The target is dipicolinate synthase from Gammaproteobacteria.

Target sequence: MANPPTEELTILRWPEVSKRTGYKSKSHVEQLEKKGLFPPSVKIGSRAKGWVSVEITEWIQERIAESRGKMGDAA

Starting antibody Fv, with heavy (HC) and light (LC) chains each numbered sequentially: VH: EVQLLESGGGLVQPGGSLRLSCAASGFTYIVLRMMWVRQAPGKGLEWVSGIYAAVGYAVYADSVKGRFTISRDNSKNTLYLQMNSLRAEDTAVYYCAYKVYDSSGGGFDTIWGQGTMVTVSS VL: DIQMTQSPSTLSASVGDRVTITCRASQSVGINLAWYQQKPGKAPKLLIYKASTLQSGVPSRFSGSGSGTEFTLTISSLQPDDFATYYCQQDRLPSTFGQGTKVEIK

The two are predicted to dock like this:
Amino acid sequence: MANPPTEELTILRWPEVSKRTGYKSKSHVEQLEKKGLFPPSVKIGSRAKGWVSVEITEWIQERIAESRGKMGDAA
Amino acid sequence: EVQLLESGGGLVQPGGSLRLSCAASGFTYIVLRMMWVRQAPGKGLEWVSGIYAAVGYAVYADSVKGRFTISRDNSKNTLYLQMNSLRAEDTAVYYCAYKVYDSSGGGFDTIWGQGTMVTVSS
Amino acid sequence: DIQMTQSPSTLSASVGDRVTITCRASQSVGINLAWYQQKPGKAPKLLIYKASTLQSGVPSRFSGSGSGTEFTLTISSLQPDDFATYYCQQDRLPSTFGQGTKVEIK
Repeated sequence: MANPPTEELTILRWPEVSKRTGYKSKSHVEQLEKKGLFPPSVKIGSRAKGWVSVEITEWIQERIAESRGKMGDAA
Repeated sequence: EVQLLESGGGLVQPGGSLRLSCAASGFTYIVLRMMWVRQAPGKGLEWVSGIYAAVGYAVYADSVKGRFTISRDNSKNTLYLQMNSLRAEDTAVYYCAYKVYDSSGGGFDTIWGQGTMVTVSS
Repeated sequence: DIQMTQSPSTLSASVGDRVTITCRASQSVGINLAWYQQKPGKAPKLLIYKASTLQSGVPSRFSGSGSGTEFTLTISSLQPDDFATYYCQQDRLPSTFGQGTKVEIK
């Protein structure tokens, strides 16, 4: 399998994070973030935030690895 | 079992260049991150650089930014560190380290090589 | 960069002692914190990842706790094999290590 193209470092807003991760609830993801179980958001200004793209991609790869690697842990 | 073997260290004058290699073998792991970590004689561990394996995005410590370049060749299972404009304070043992998921054991791990010595001296 | 500060820098202890090493981050790292053991002339060895998860093959006398900015590594009953230097690492990129804690025989 060829490696995917090098991903640019970008800031993702919630709709894109939801699309990539499959989470439907922003507030649930924010709770995970507070527990250290999701990549921390970054502020874009005084009232807006987003997530670092390469961190979201790595988080997804960790979830995939855990799901495929654990017996009885088909999360 | 994954084993990592570093090579390319040696003695170099200030301002010189070296290219380190880290050969990986025994792949039964999912590689999440590939990194270089150094340790000056008698000192602690210092993270130098890393690549997110899935996306190929590289990150550097401020102390080496602009002088060092991390790269990989997946066809050879080899990680590289190109070191330019070397300084005396770059003198250290350089380890490669892979953050992996062991699909057989169901856990994360960090696999380390044995290190290669770089000495920067007049 | 996120600074990691370990305490103490050196710790003298006897076999059987309970040993606690602390690590403080300059800003929150969540649970992205690992602990390593290193003996002279050897590469580091992972003990604990994600703050509290014990790596396979590591004795159960080792444990980790904490989240956010404060973390501890505990050895419940020190054994002769445990005299070594211990490092914490926050693993968000750019990553950083603490300065190390050398555990010595008393």

All structures and binding effects described here are computed rather than measured.

The first mutant pairs HC Y101L with HC F108T in CDR-H3, where Tyr101 lies against the target's helical Ala65 and Glu66, and Phe108 against Glu62 and Glu66. It behaves as a compromised binder in the prediction. No reliable pose emerges, perhaps because the smaller side chains cannot cover the helix as the rings do, though either substitution could be responsible.

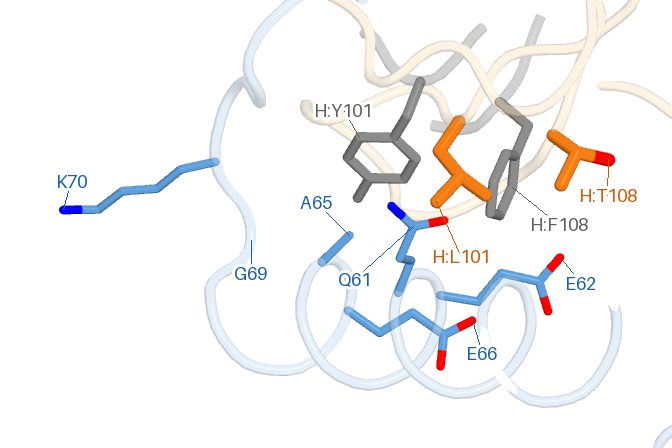
HC Y101L and F108T near target Glu62, Ala65 and Glu66, with old side chains gray, new ones orange and target residues blue. Throughout, dashed lines are the polar contacts of just the one model drawn; the description keeps to bonds found in a majority of the models.

HC R33M removes a CDR-H1 arginine that forms a salt bridge with target Glu58, while HC Y57F alters a CDR-H2 ring resting on target Leu9 and Val54. Together they render the binder less potent in the model. Phe57 keeps the ring's contacts, but Met33 has no stable partner, so the missing charge pair is the likelier cause. Elsewhere, HC Val55 leaves target Val54, HC Asn74 reaches target Met1, and LC Ile31 gains a backbone hydrogen bond with target Gly36.

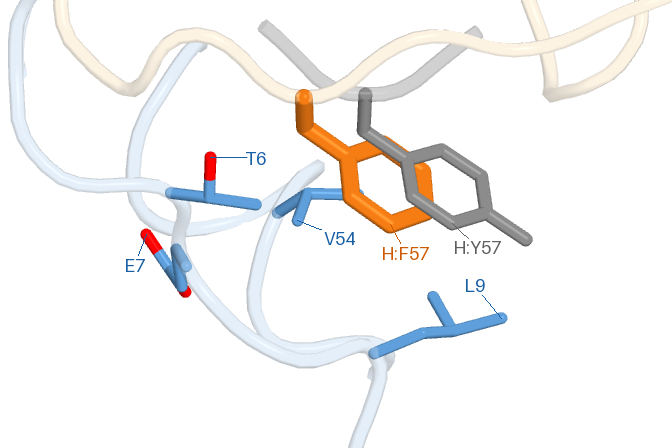
HC Y57F with target Thr6, Glu7, Leu9 and Val54.

HC Y101F takes only the hydroxyl off the ring lying on target Ala65 and Glu66. Here predicted binding holds. Phenylalanine makes the same contacts, suggesting that the ring does the work. The starting sequence remains the best design so far.

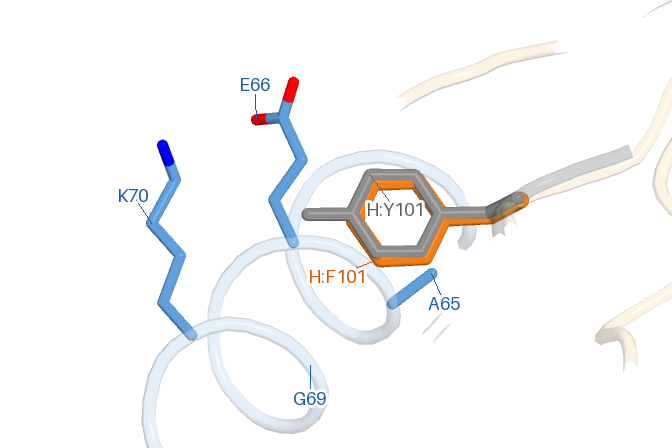
HC Y101F beside target Ala65 and Glu66.

HC L32S and HC Y101K replace the CDR-H1 leucine nestled against target Gln61 and Glu62 and the tyrosine over Ala65 and Glu66. This mutant is predicted to be a severely compromised binder. It has no trustworthy pose. Lysine might seem suited to an acidic helix, but any attraction apparently fails to make up for losing both packing groups.

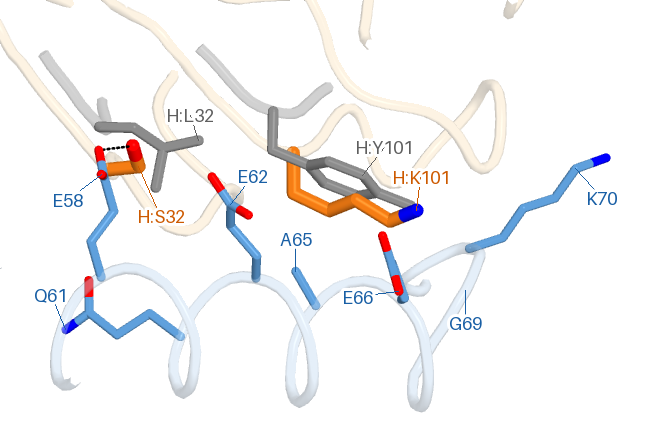
HC L32S and Y101K near target Gln61, Glu62, Ala65 and Glu66.

HC L32N changes only the leucine on target Gln61 and Glu62, to a polar residue of similar size. It renders the binder less potent by prediction. The pose is again uncertain, and this time position 32 alone is responsible. Glutamine and glutamate have aliphatic stems beneath their polar tips, and these probably favor a hydrophobic neighbor.

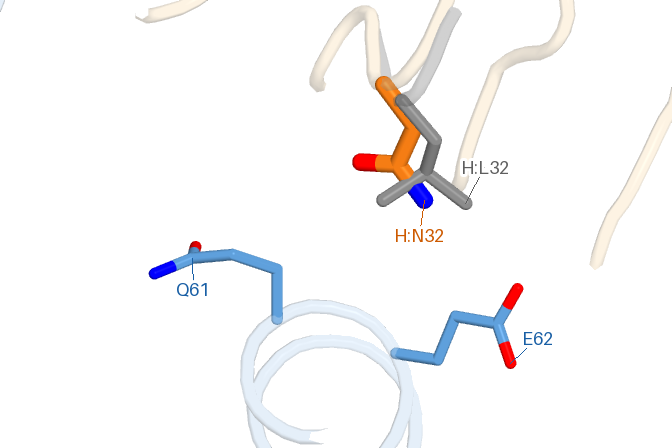
HC L32N laid onto the earlier design's pose, with target Gln61 and Glu62.

HC A54W puts an indole in place of the CDR-H2 methyl group touching target Gln61. The computed consequence is that binding holds. Trp54 still contacts only Gln61, and HC Val55 loses its contact with target Val54. There seems to be room for bulk but no reward for it, and alanine stays.

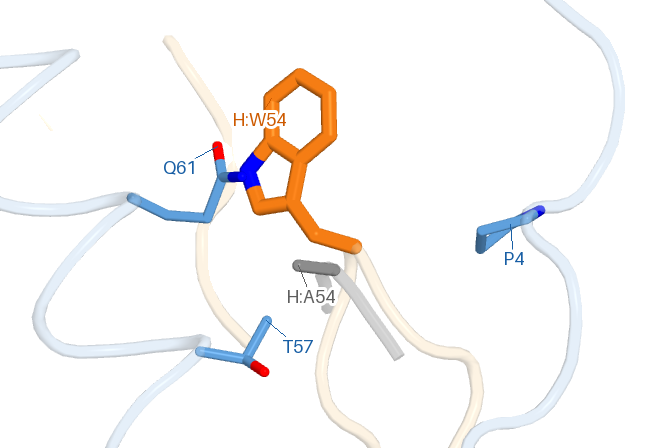
HC A54W with target Pro4, Thr57 and Gln61.

In CDR-H3, HC S103L enlarges a serine that just grazes target Gly69, and HC F108Y adds a hydroxyl to the ring on target Glu62 and Glu66. The mutant behaves as an improved binder in the model. Leu103 now lies against target Arg68, while Tyr108 retains the ring's packing and hydrogen-bonds to Glu66. Either could help, the leucine by covering the arginine's stem and the hydroxyl by donating to a carboxylate. Both are carried forward in the new best design so far.

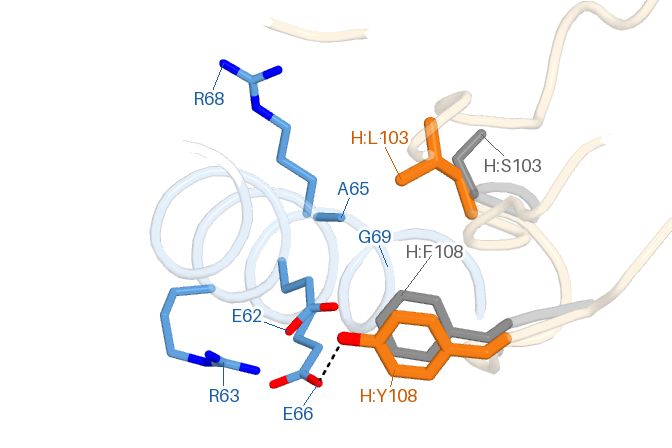
HC S103L and F108Y with target Glu62, Glu66, Arg68 and Gly69.

HC L103N and HC Y108H revisit those positions, replacing the leucine on target Arg68 and the tyrosine on Glu62 and Glu66. They render the binder less potent in the prediction. Asn103 only brushes target Ala65, Gly69 and Asp73, and His108 keeps Glu62 but loses Glu66. LC Lys50 also ends up near the like-charged target Arg63. Reduced coverage of the helix plausibly explains the decline.

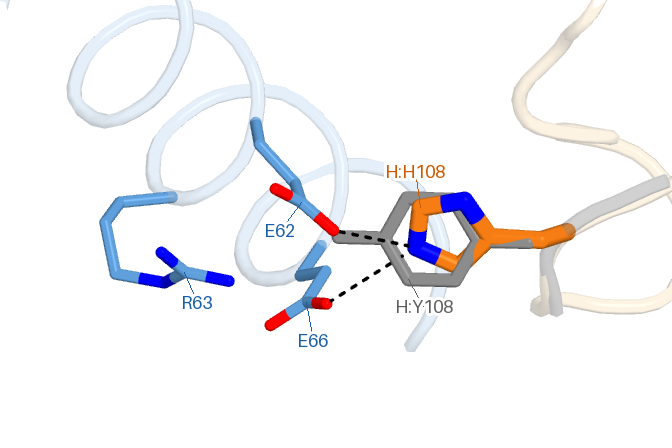
HC Y108H with target Glu62, Arg63 and Glu66.

HC L32N and HC Y101N put amides in place of the leucine on target Gln61 and Glu62 and the tyrosine on Ala65 and Glu66. Modelled binding worsens sharply. No dependable pose is found. The drop is larger than with L32N alone, albeit in a different background, which suggests that the ring at 101 matters in its own right.

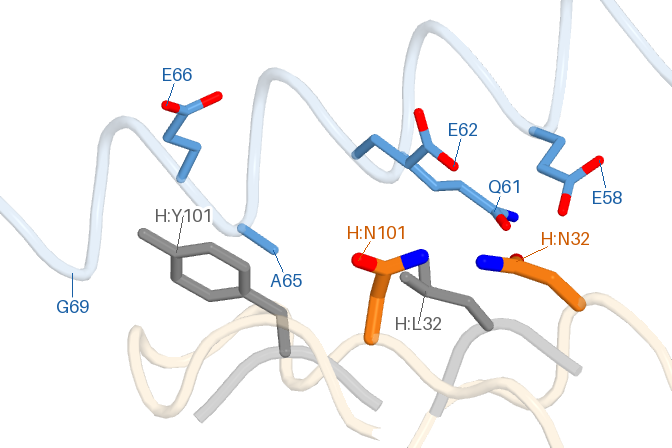
HC L32N and Y101N near target Gln61, Glu62, Ala65 and Glu66.

HC Y108H, at the tyrosine contacting target Glu62 and Glu66, is now paired with LC R92K, at a CDR-L3 arginine that lies on target Pro40 and forms a salt bridge with Glu55. The mutant is expected to behave as a compromised binder. His108 hydrogen-bonds to Glu66 this time but packs only against Glu62, and HC Leu103 comes off target Arg68. Lys92 keeps Pro40 but loses the salt bridge, perhaps for want of arginine's reach. Either chain could account for the decline.

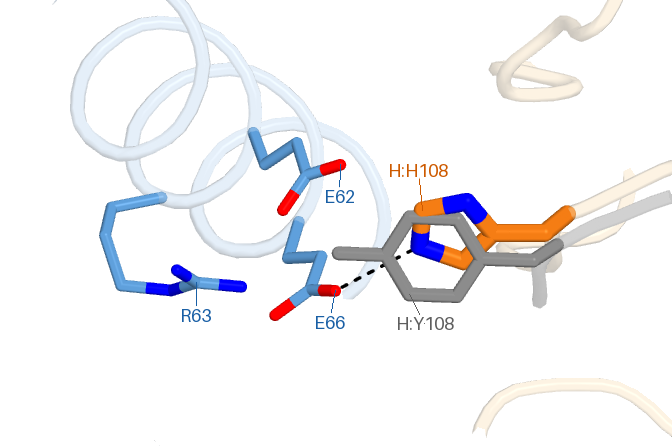
HC Y108H beside target Glu62, Arg63 and Glu66.

LC T53S trims a CDR-L2 threonine that has no persistent contact with the target. It leaves the binder neither more nor less potent in the model. Serine makes no contact either, so the lost methyl probably goes unnoticed, and threonine is kept.

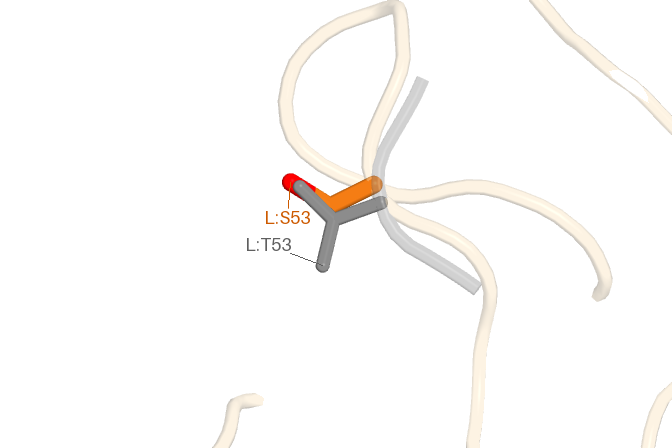
LC T53S, with no target residue close enough to draw.

LC L93M exchanges a CDR-L3 leucine that likewise lacks a steady target partner. Predicted binding holds. Methionine stays off the interface too. A backbone hydrogen bond appears between HC Arg72 and target Asn3, with no evident link to the substitution, and the best design so far is unchanged.

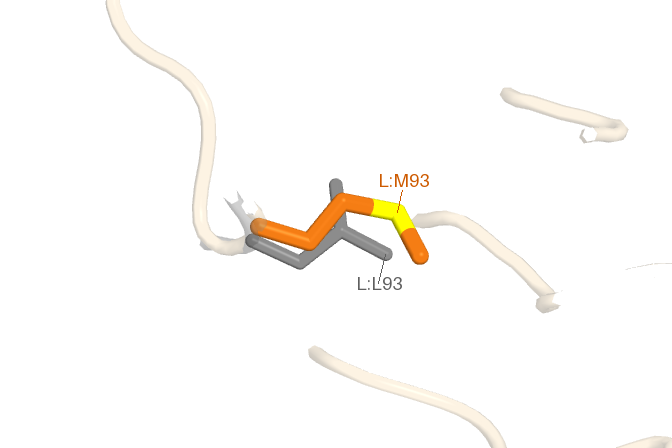
LC L93M, with no target residue within drawing range.

HC V55A shortens a CDR-H2 valine that sits among target Glu7, Val54 and Thr57 and pairs its backbone with that of Glu7. The mutant behaves as an improved binder by prediction. Alanine preserves all those contacts, while HC Ile30 gains target Gln61 and the framework engages target Asn3, through a backbone hydrogen bond from HC Arg72 and packing by HC Asn74. The smaller side chain may let the heavy chain settle closer. This becomes the best design so far.

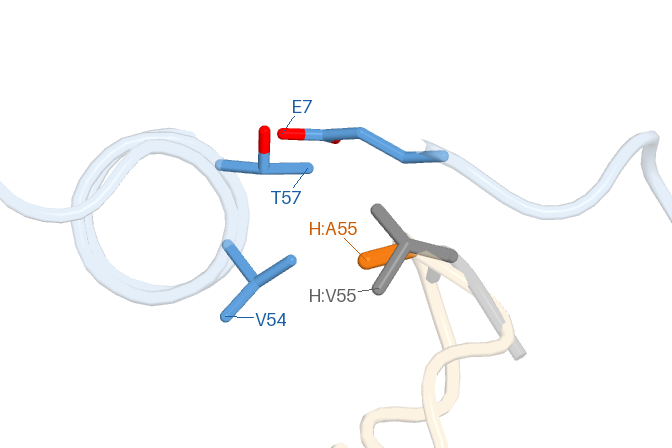
HC V55A among target Glu7, Val54 and Thr57.

HC G56Y places a ring at the next position, where glycine only skims Thr6 in the target's N-terminal loop. It renders the binder far less potent in the model. Tyr56 does pack against Thr6, but the pose shifts, HC Ile30 leaves target Gln61, and HC Arg72 and Asn74 lose their backbone hydrogen bonds to target Asn3. The ring is probably too bulky for this spot.

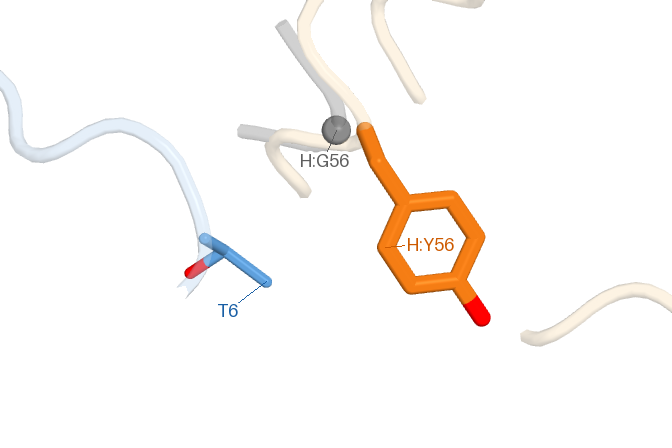
HC G56Y beside target Thr6.

HC R33K swaps the arginine paired with target Glu58, and HC Y108D replaces the tyrosine on target Glu62 and Glu66. Computed binding worsens. Lys33 maintains both the packing and the salt bridge, whereas Asp108 gives up the ring's contacts and brings a negative charge close to Glu62. That makes the aspartate the likelier culprit, and a salt bridge gained between LC Lys50 and target Glu62 does not compensate.

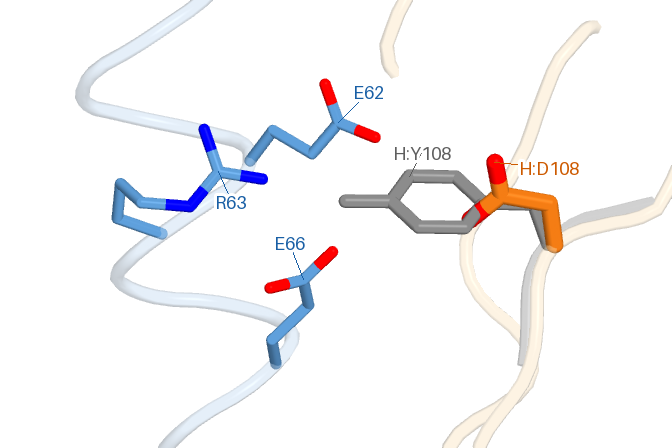
HC Y108D with target Glu62, Arg63 and Glu66.

HC G56N, at the glycine skimming target Thr6, comes with LC L93F, at the leucine with no steady target contact. This mutant is predicted to behave as an improved binder. Asn56 packs against target Pro4 and Thr6, hydrogen-bonds to the Pro4 backbone, and bonds to Thr6 through both side chain and backbone, although HC Ile30 loses target Gln61. A compact amide seems to suit the loop's exposed polar groups where tyrosine does not. Phe93 remains off the interface, so Asn56 is the more plausible source of the gain, though it is not tested alone. Both are kept.

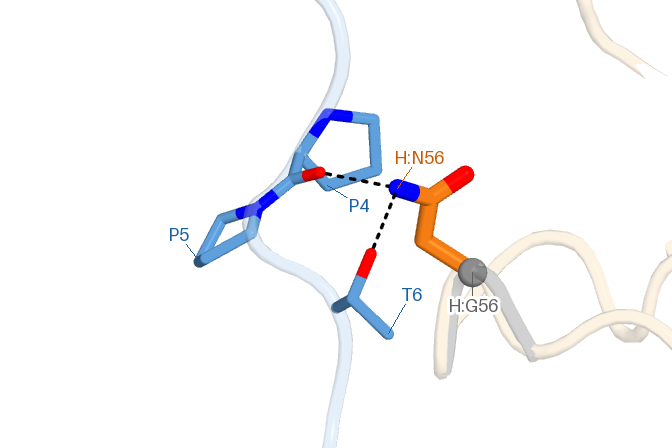
HC G56N with target Pro4, Pro5 and Thr6.

The best design overall carries HC V55A, G56N, S103L and F108Y with LC L93F. Its interface is confidently modelled, and it is predicted to bind far better than the start.

Final sequence: VH: EVQLLESGGGLVQPGGSLRLSCAASGFTYIVLRMMWVRQAPGKGLEWVSGIYAAANYAVYADSVKGRFTISRDNSKNTLYLQMNSLRAEDTAVYYCAYKVYDLSGGGYDTIWGQGTMVTVSS VL: DIQMTQSPSTLSASVGDRVTITCRASQSVGINLAWYQQKPGKAPKLLIYKASTLQSGVPSRFSGSGSGTEFTLTISSLQPDDFATYYCQQDRFPSTFGQGTKVEIK

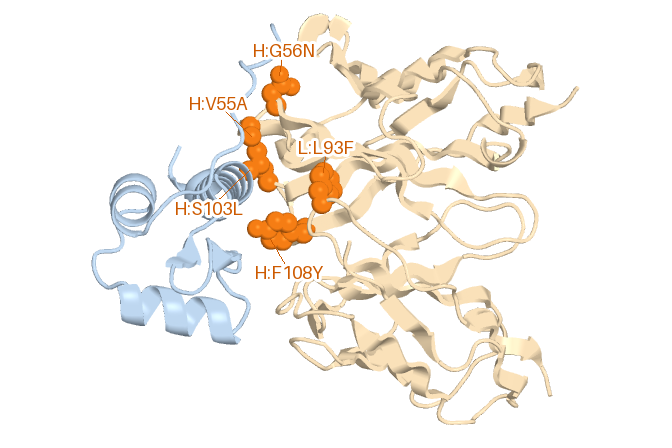
The final complex, with the target pale blue, the binder pale orange and side chains that differ from the start as orange spheres.

Along the target's acidic helix, from Val54 to Gly69, the predictions favor hydrophobic cover combined with well-placed polar partners. That means leucine at HC 32 over Gln61 and Glu62, tyrosine or phenylalanine at HC 101 over Ala65 and Glu66, and, as a pair, leucine at HC 103 on Arg68 and tyrosine at HC 108 bonding to Glu66. Positive charges at HC 33, HC 99 and LC 92 meet Glu58, Glu62 and Glu55 respectively, with arginine the safer choice at LC 92. HC Tyr52 and Tyr57 cover target Val54.

At the target's N-terminal loop, the predictions favor small residues: alanine at HC 55 and a hydrogen-bonding asparagine at HC 56, with framework HC Arg72, Asn74 and Ser75 lying along target Met1 to Pro4. The substitutions tried at HC 54, LC 53 and LC 93 show no benefit of their own. The predictions argue against polar residues at HC 32, giving up the ring at HC 101, histidine or an acid at HC 108, neutralizing HC 33, and a bulky ring at HC 56, although only the cases against Asn32 and Tyr56 rest on single substitutions.